# Side chains at the interface of a cupin minibinder

A helical methionine, tucked against the hydrophobic face of the starting binder, marked the binding site on this target, a cupin domain-containing protein from Nevskiaceae. The binder was a 63-residue miniprotein. All structures and effects on binding described here came from computation, and none from experiment.

Target sequence: MSKAAEVSYEKLIELGHDPRKSVRFPDKSVIVRCEHIPWTPWALKGSWFKLLYVNRAIGMTVALIRIEKGTQTEKHFHFGEAHAYVLKGSFGYEHGLAYEGDLLVEGGGIAHEPRIGDEDDLITFTIFFGGLGGVNPDGTINGCMSCDAMYEMARANGAADHIEPPPTTRGAH

Starting binder: SSEEEYEINYDGTKSLPDEELEEAEERLREFKENPFEDSQMHKVFAMLIDAIVEIKRERAEEQ

Predicted structure:
Amino acid sequence: MSKAAEVSYEKLIELGHDPRKSVRFPDKSVIVRCEHIPWTPWALKGSWFKLLYVNRAIGMTVALIRIEKGTQTEKHFHFGEAHAYVLKGSFGYEHGLAYEGDLLVEGGGIAHEPRIGDEDDLITFTIFFGGLGGVNPDGTINGCMSCDAMYEMARANGAADHIEPPPTTRGAH
Amino acid sequence: SSEEEYEINYDGTKSLPDEELEEAEERLREFKENPFEDSQMHKVFAMLIDAIVEIKRERAEEQ
């Protein structure tokens, strides 16, 4: 079912709202027009994200994640939980796969390598509480794909106009 | 894992005005100066920076 099927586009325009543009309310609530956000390259070749929202105070990132069928995965570390609702395809670990309509809750403080189902591209709606790190061959953690890192990647791709920019630390440009 | 590079569509980056390209490059370089050693994340930052630099070079040639 289309999420907006019951409200005509023409009616929204008459009310002064463009359904293709994200909206920030005076009370800080937001409507994010996810279909109109460009995909940005993510951590793996064949992986992409749409940055939907960030809460920098708690290190939270909300994103759509796409992993193309056949993408070679890598082990990664979760600094905090990740909640991935599967919109298309499947993924999981050795004990099973989450399919369309399932929620996979990935625990914080763990390192693991996802298995992507081979029938379709994976698309998830994912909330990250904290970032992701790489895992070196010796088991140490390498880097942090934080909400700030993903913001700057999306901004550099023209894909973050709907996100509040971070506080300026070096003066205006 | 294999040694492959992204094939990135930079249409969004190409749409940014000069001022925003400069700010984006500056911020990505700041992340690179505080590196997450030898991570795939560093490779993505580098690719985005390289794209910005190439776009700026192309704009300068079109003047």
């Amino acid at each position: 079912m289309s999420k907006a099927a019951e409200v005509s586009y023409e009616k929204l325009i008459e009310l002064g709202h463009d359904p293709r543009k994200s909206v920030r309310f005076p009370d800080k609530s937001v409507i994010v027009r996810c279909e109109h956000i460009p995909w940005t390259p993510w951590a793996l070749k064949g992986s992409w994200f749409k940055l939907l929202y960030v809460n920098r105070a708690i290190g939270m990132t909300v994103a759509l994640i796409r992993i193309e069928k056949g993408t070679q995965t890598e082990k990664h570390f979760h600094f905090g939980e990740a909640h991935a609702y599967v919109l298309k395809g499947s993924f999981g670990y050795e004990h099973g796969l989450a399919y369309e309509g399932d929620l996979l809750v990935e625990g914080g403080g763990i390192a693991h390598e996802p298995r992507i189902g081979d029938e379709d591209d994976l698309i998830t709606f994912t909330i990250f509480f904290g970032g992701l790190g790489g895992v070196n061959p010796d088991g140490t953690i390498n880097g942090c794909m934080s909400c700030d890192a993903m913001y700057e990647m999306a901004r550099a791709n023209g894909a973050a106009d709907h996100i509040e920019p971070p506080p300026t630390t070096r003066g205006a440009h | 894992s294999s040694e492959e590079e992204y094939e990135i569509n930079y249409d969004g980056t190409k749409s940014l005005p000069d001022e925003e390209l400069e700010e984006a490059e500056e911020r990505l370089r700041e992340f690179k100066e505080n590196p997450f050693e030898d991570s795939q994340m560093h490779k993505v930052f580098a690719m985005l920076i390289d794209a910005i630099v190439e776009i700026k070079r192309e704009r300068a040639e079109e003047q």

Each step made two substitutions in the parent sequence, meaning the best design up to that point. Substituted positions always belong to the binder.

## Step 1: Positions 24 and 37

The substitutions were A to G at position 24 and E to Y at position 37. In helix 2, A24 had packed against target A156, while loop residue E37 had only grazed target N142.

The variant underperformed in silico and yielded no reliable pose. Glycine may have loosened the helix and removed a snug methyl contact, although the tyrosine could also have contributed.

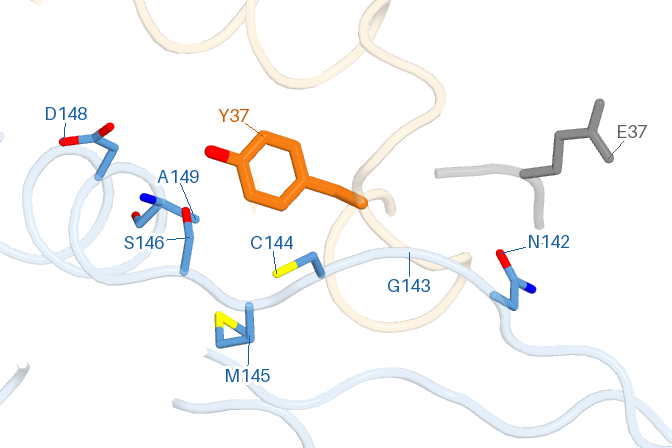
E to Y at position 37, overlaid on the parent pose near target N142 and G143, with the old side chain gray, the new one orange and target residues blue. Only one of the repeated predictions is pictured each time, with dashes for its possible hydrogen bonds; the text goes by what most predictions agree on, which may be fewer bonds.

## Step 2: Positions 4 and 16

Two loop residues changed, E to Q at position 4 and L to S at position 16. E4 had brushed target K45, and L16 had rested on target A156.

Predicted binding was far worse, with no dependable placement. A small, polar serine probably could not cover A156 as leucine had.

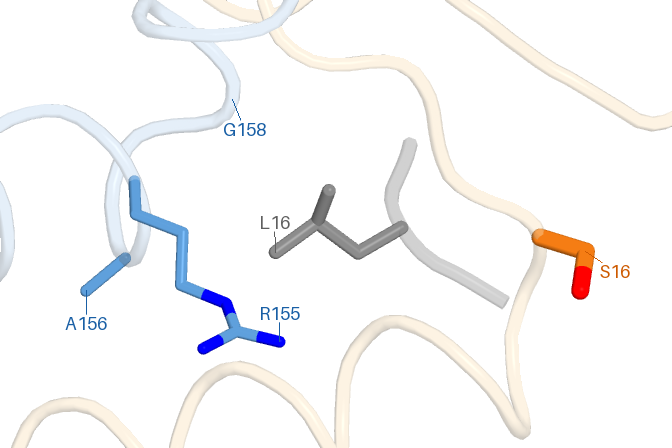
L to S at position 16, overlaid on the parent pose beside target R155 and A156.

## Step 3: Positions 19 and 28

Helix 2 received E to M at position 19 and L to H at position 28. E19 had lacked a stable partner, whereas L28 had lain against target E152 and A156.

This design underperformed badly in silico, and its pose was uncertain. The likelier cause was a polar ring entering a site suited to an aliphatic chain.

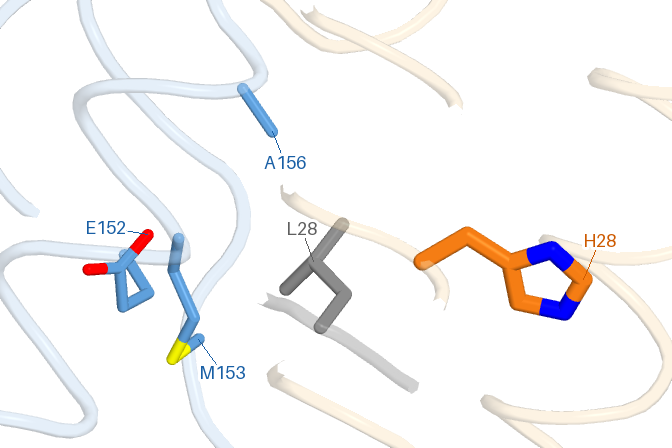
L to H at position 28, overlaid on the parent pose with target E152, M153 and A156.

## Step 4: Positions 26 and 45

This step combined E to Q at position 26 with F to H at position 45. E26 had hydrogen-bonded to target H173, and F45, in helix 3, had covered target A149 and M153.

The pair was predicted to bind worse, and no trustworthy complex emerged. Histidine, though aromatic, may have been too small and polar for that greasy patch.

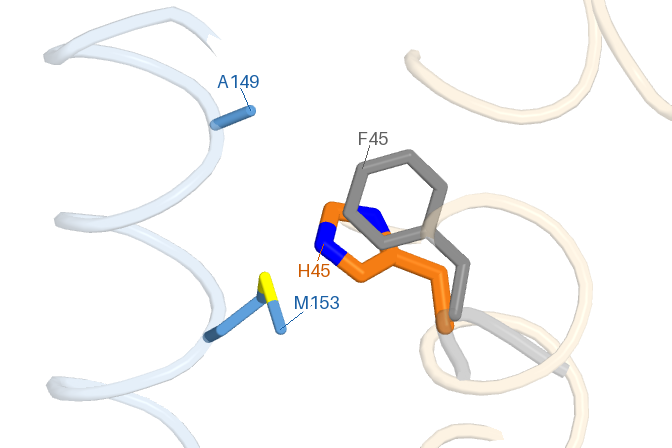
F to H at position 45, overlaid on the parent pose near target A149 and M153.

## Step 5: Positions 6 and 36

The loops received Y to M at position 6 and F to T at position 36. Y6 had packed on target P41, W42, L44 and K45, hydrogen-bonding to the backbone of W42 and L44. F36 had lain on target G143 and C144.

The variant outperformed by a wide margin in silico and became the parent sequence. M6 occupied a different patch, against target W39, W48, R66 and E68, with its backbone hydrogen-bonded to E68. T36 packed on target N142 and hydrogen-bonded to it through both backbone and side chain. Binder L28 also traded A156 for M153.

Flexible methionine plausibly suited the tryptophan rings, while threonine offered a hydroxyl that phenylalanine lacked. Neither could be credited alone.

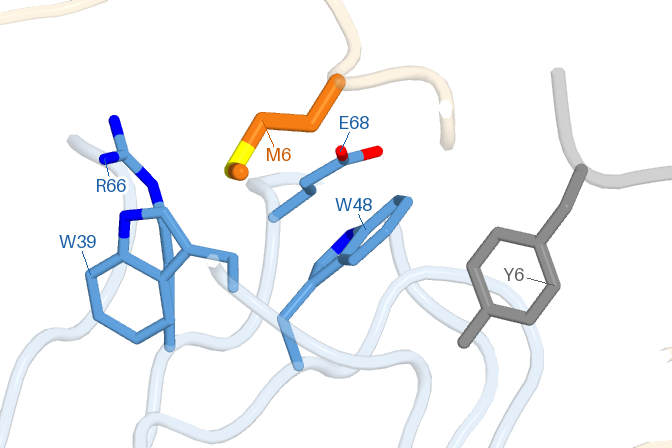
Y to M at position 6, with the old binder overlaid on the new pose beside target W39, W48, R66 and E68.

## Step 6: Positions 8 and 40

Next came I to L at position 8 and Q to K at position 40. Loop residue I8 had packed on target P41 and W48. Q40, in helix 3, had lightly touched target A43, L44, K45 and E74.

Binding was predicted to be much worse. L8 kept the same partners and K40 formed a salt bridge with E74, but the binder shifted, losing the T36 hydrogen bonds and the contact of L28 with M153. The new charge pair apparently did not repay those losses.

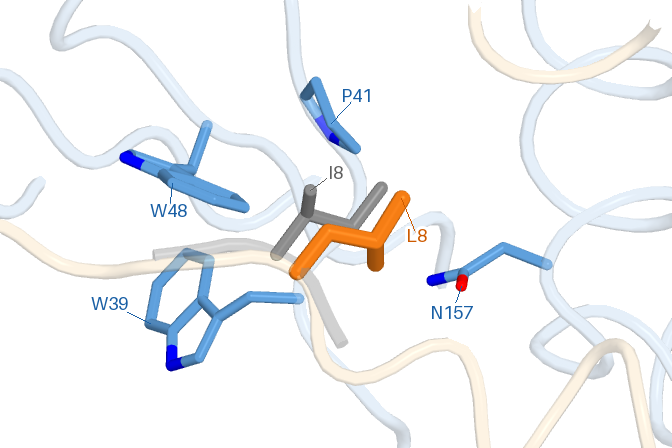
I to L at position 8, with target W39, P41 and W48.

## Step 7: Positions 2 and 31

S to E at position 2 accompanied F to Y at position 31. S2 had made no lasting contact, while F31, in helix 2, had spread across target D148, A149 and E152.

The result was a large drop in predicted binding, without a credible pose. The added hydroxyl may have been hard to accommodate where the ring fitted closely against the target helix.

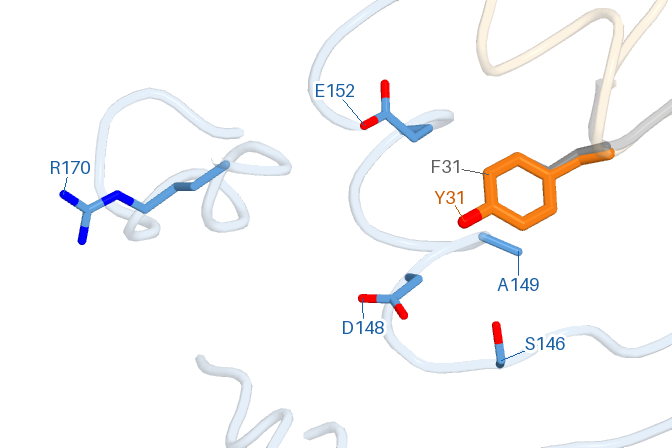
F to Y at position 31, with target D148, A149 and E152.

## Step 8: Positions 31 and 44

Here the substitutions were F to V at position 31 and V to F at position 44. F31 had covered target D148, A149 and E152, and V44, in helix 3, had touched target P41 and M153.

In silico, the variant severely underperformed. V31 no longer reached D148, and F44 lay along target P41 through L44 but missed M153. Binder L28 lost M153 too, and the T36 hydrogen bonds disappeared. Moving bulk between these sites probably spoiled the fit.

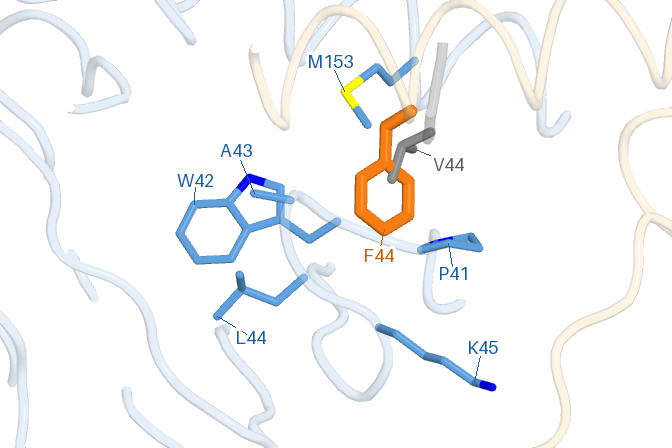
V to F at position 44, with target P41, W42, A43, L44 and M153.

## Step 9: Positions 5 and 16

The design took E to L at position 5 and L to W at position 16. E5 had sat near the like-charged target E68, and L16 on target A156.

It was predicted to bind worse. In a shifted pose, L5 found target H17, V23 and F25, and W16 moved onto target R155. Binder I8 lost P41, T13 lost its hydrogen bond to A156, and E23 lost its salt bridge to R155. Relieving a repulsion seemed not to offset these losses.

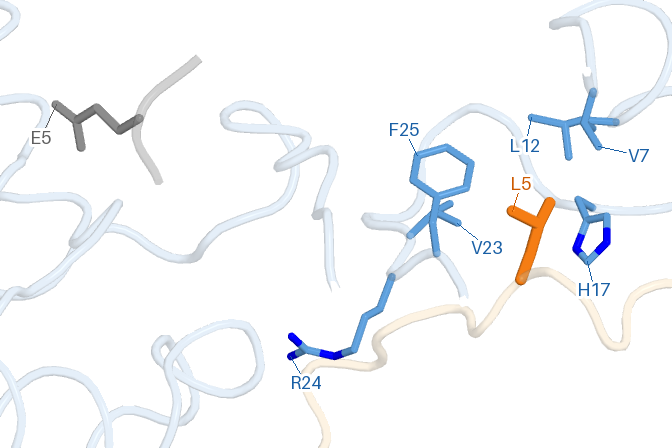
E to L at position 5, with the old binder overlaid on the new pose near target H17, V23 and F25.

## Step 10: Positions 23 and 28

Helix 2 carried E to D at position 23 and L to F at position 28. E23 had formed the salt bridge with target R155, and L28 had packed on target E152 and M153.

Predicted binding fell steeply, leaving the pose unresolved. Aspartate may have been too short for the bridge, or phenylalanine too bulky for its site.

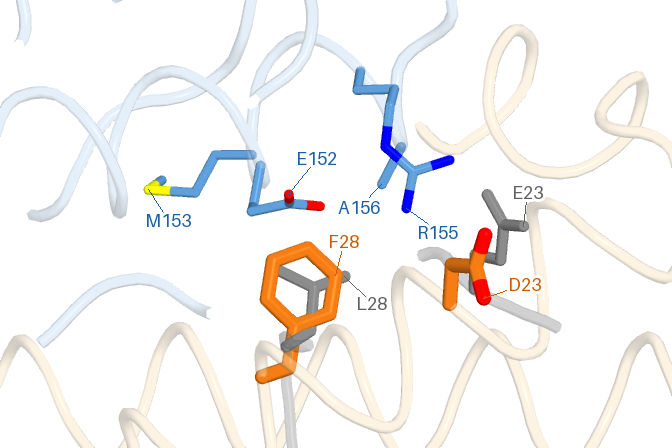
L to F at position 28 and E to D at position 23, with target E152, M153, R155 and A156.

## Step 11: Positions 16 and 45

L to Y at position 16 was paired with F to E at position 45. The old side chains had rested on target A156 and M153, respectively.

The design heavily underperformed in silico and could not be placed reliably. Burying a charge against methionine was probably costly. Tyrosine, like serine and tryptophan before it, may also have fitted A156 less well than leucine.

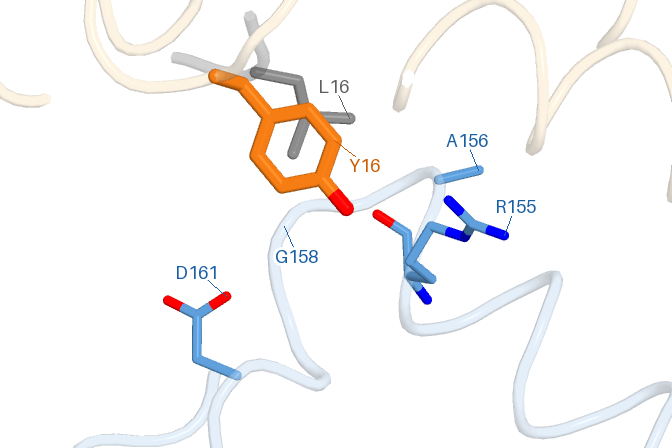
L to Y at position 16, overlaid on the parent pose near target R155 and A156.

## Step 12: Positions 31 and 39

This step made F to M at position 31 and S to P at position 39. F31 had lain over target D148, A149 and E152, and loop residue S39 had skimmed target N142.

Worse binding was predicted. M31 retained those partners and P39 packed on N142, but the pose moved. Binder T36 exchanged its bonds to N142 for a backbone bond with target C144, and L28 left M153. Proline may have reshaped the loop, or methionine may have given less support than a flat ring.

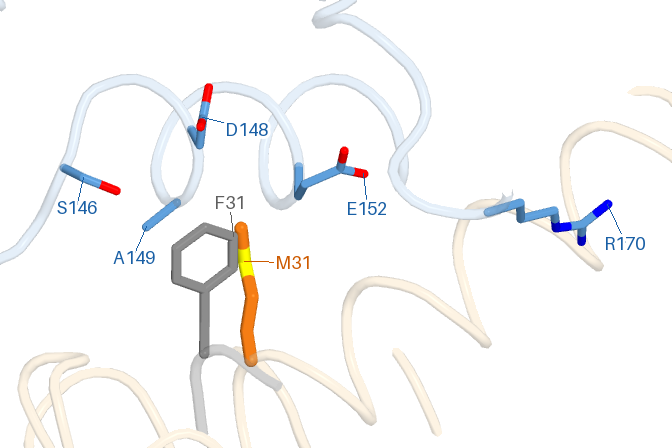
F to M at position 31, with target D148, A149 and E152.

## Step 13: Positions 20 and 39

The substitutions were E to Q at position 20 and S to A at position 39. E20, in helix 2, had only marginal contact with target R155, as did S39 with target N142.

The variant was predicted to bind far worse and had no convincing pose. Such faint contacts did not explain so large an effect.

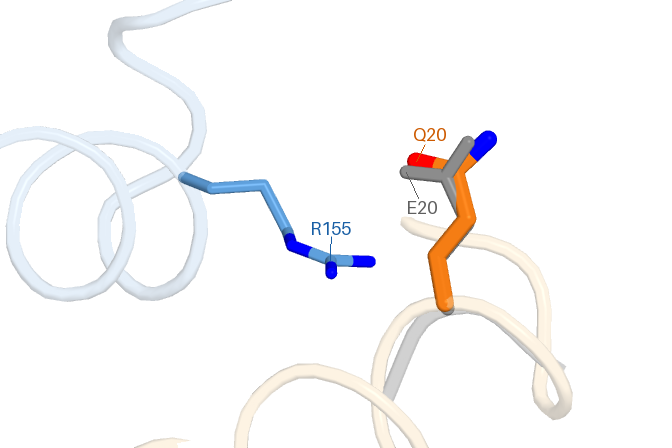
E to Q at position 20, overlaid on the parent pose beside target R155.

## Step 14: Positions 6 and 31

M to F at position 6 joined F to V at position 31. M6 had contacted target W39, W48, R66 and E68, and F31 had spanned target D148, A149 and E152.

This combination underperformed in silico. F6 kept the tryptophans and R66 but lost E68, including the hydrogen bond. V31 touched only A149. Although binder L28 regained A156, the reduced coverage at both sites probably mattered more.

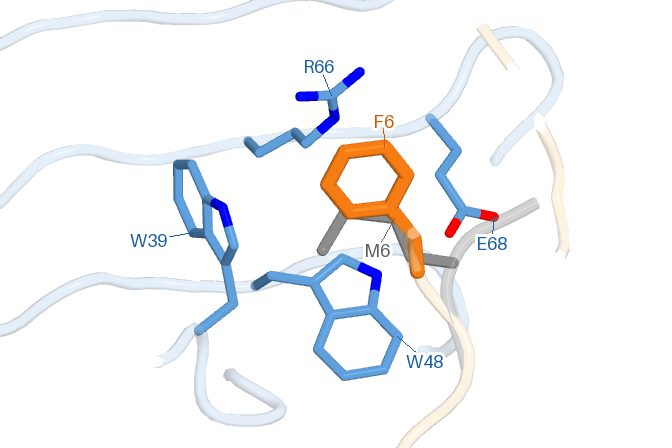
M to F at position 6, with target W39, W48, R66 and E68.

## Step 15: Positions 28 and 44

Both side chains grew, through L to F at position 28 and V to I at position 44. L28 had packed on target E152 and M153, and V44 on target P41 and M153.

The prediction was for much worse binding. F28 added A156 to its partners, but the binder moved and I44 touched only target A43. Binder A24 lost A156, M47 lost P41 and L48 lost M153. The extra volume seemingly pried neighboring contacts apart.

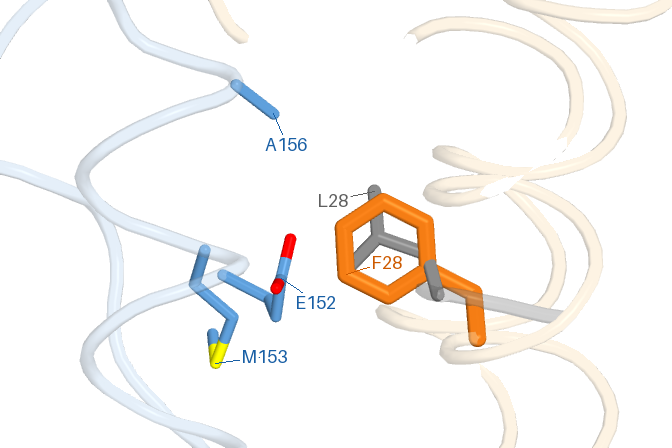
L to F at position 28, with target E152, M153 and A156.

## Step 16: Positions 20 and 31

E to Q at position 20 returned, now with F to I at position 31. E20 had been at the fringe of target R155, and F31 against target D148, A149 and E152.

The variant fell far below the parent sequence in silico, with no secure pose. Branched isoleucine probably could not reproduce the ring's broad face, though glutamine had also appeared in an earlier large loss.

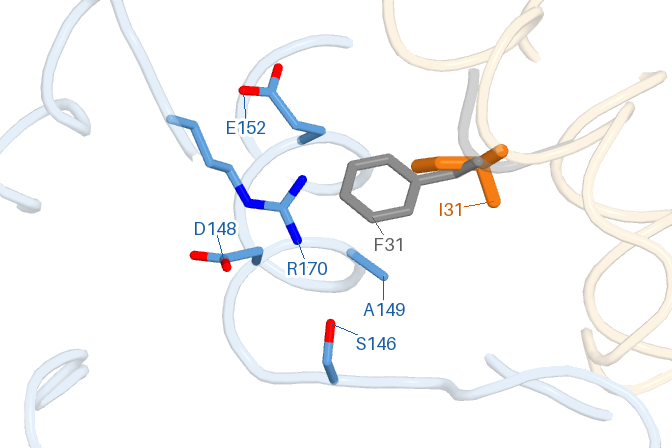
F to I at position 31, overlaid on the parent pose near target D148, A149 and E152.

## Step 17: Positions 23 and 35

This design carried E to R at position 23 and P to D at position 35. E23 had paired with target R155, while loop residue P35 had grazed target N142 and G143.

It was predicted to bind far worse, and its placement remained uncertain. Reversing the charge presumably turned attraction to R155 into repulsion.

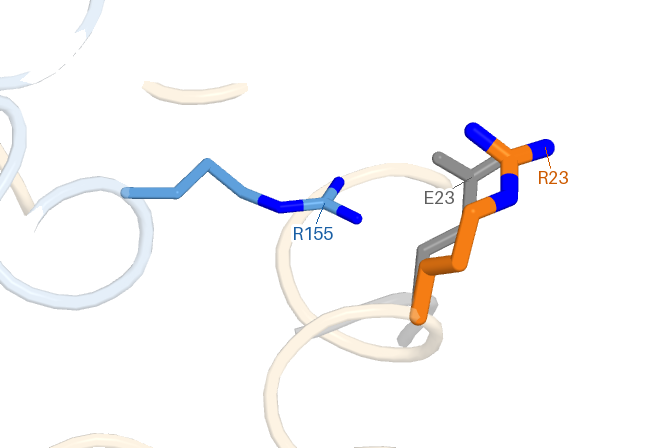
E to R at position 23, overlaid on the parent pose beside target R155.

## Step 18: Positions 35 and 45

P to V at position 35 came with F to Y at position 45. P35 had scarcely reached target N142 and G143, and F45 had packed on target M153.

The variant strongly outperformed in silico and replaced the parent sequence. V35 packed on N142, and Y45 covered both M145 and M153 of the target. Binder Q40 gained hydrogen bonds to target E74 and the K45 backbone, while M41 lost G143 and V44 lost M153. Unlike histidine or glutamate, tyrosine preserved a large hydrophobic ring, and valine may have let the loop settle closer. Their separate contributions remained unknown.

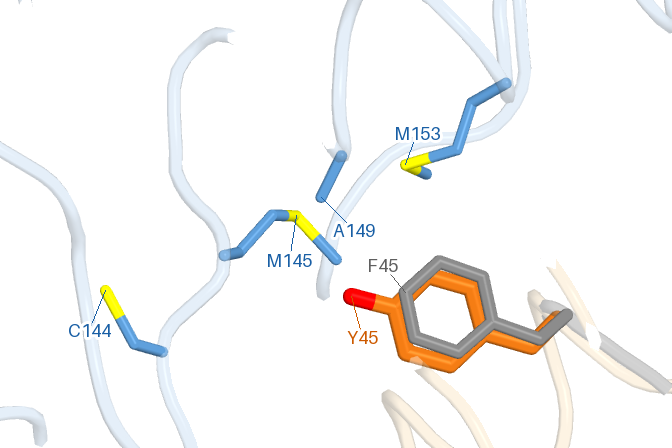
F to Y at position 45, with target M145, A149 and M153.

## What the predictions favored

The best design came from step 18 and carried M6, V35, T36 and Y45. It had a confidently modelled interface and was predicted to bind far better than the starting binder.

Final binder: SSEEEMEINYDGTKSLPDEELEEAEERLREFKENVTEDSQMHKVYAMLIDAIVEIKRERAEEQ

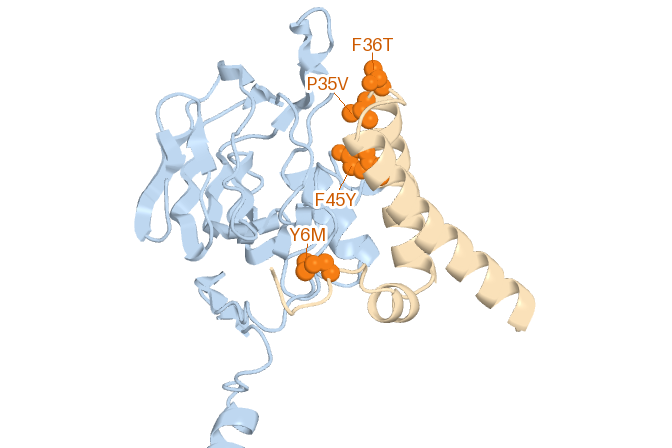
The final complex, with the target pale blue, the binder pale orange and side chains that differ from the start as orange spheres.

Because substitutions came in pairs, these preferences were inferences. Along the target helix from D148 to A156, the predictions favored closely fitted hydrophobic groups: leucine at binder positions 16, 28 and 48, alanine at 24, phenylalanine at 31 and tyrosine at 45. Binder E23 and R27 supplied complementary charges for target R155 and E152, while N9 and T13 hydrogen-bonded to target N157 and A156.

Around the target's tryptophans and P41, the predictions favored methionine at position 6, isoleucine at 8 and a compact valine at 44. Target N142 was best served by valine at 35 beside a hydrogen-bonding threonine at 36, and target E74 by glutamine at 40.

They disfavored extra bulk at 16, 28 or 44, every tested replacement of F31, histidine or glutamate at 45, and a shortened or reversed charge at 23. New contacts that came with a displaced pose consistently accompanied worse predicted binding.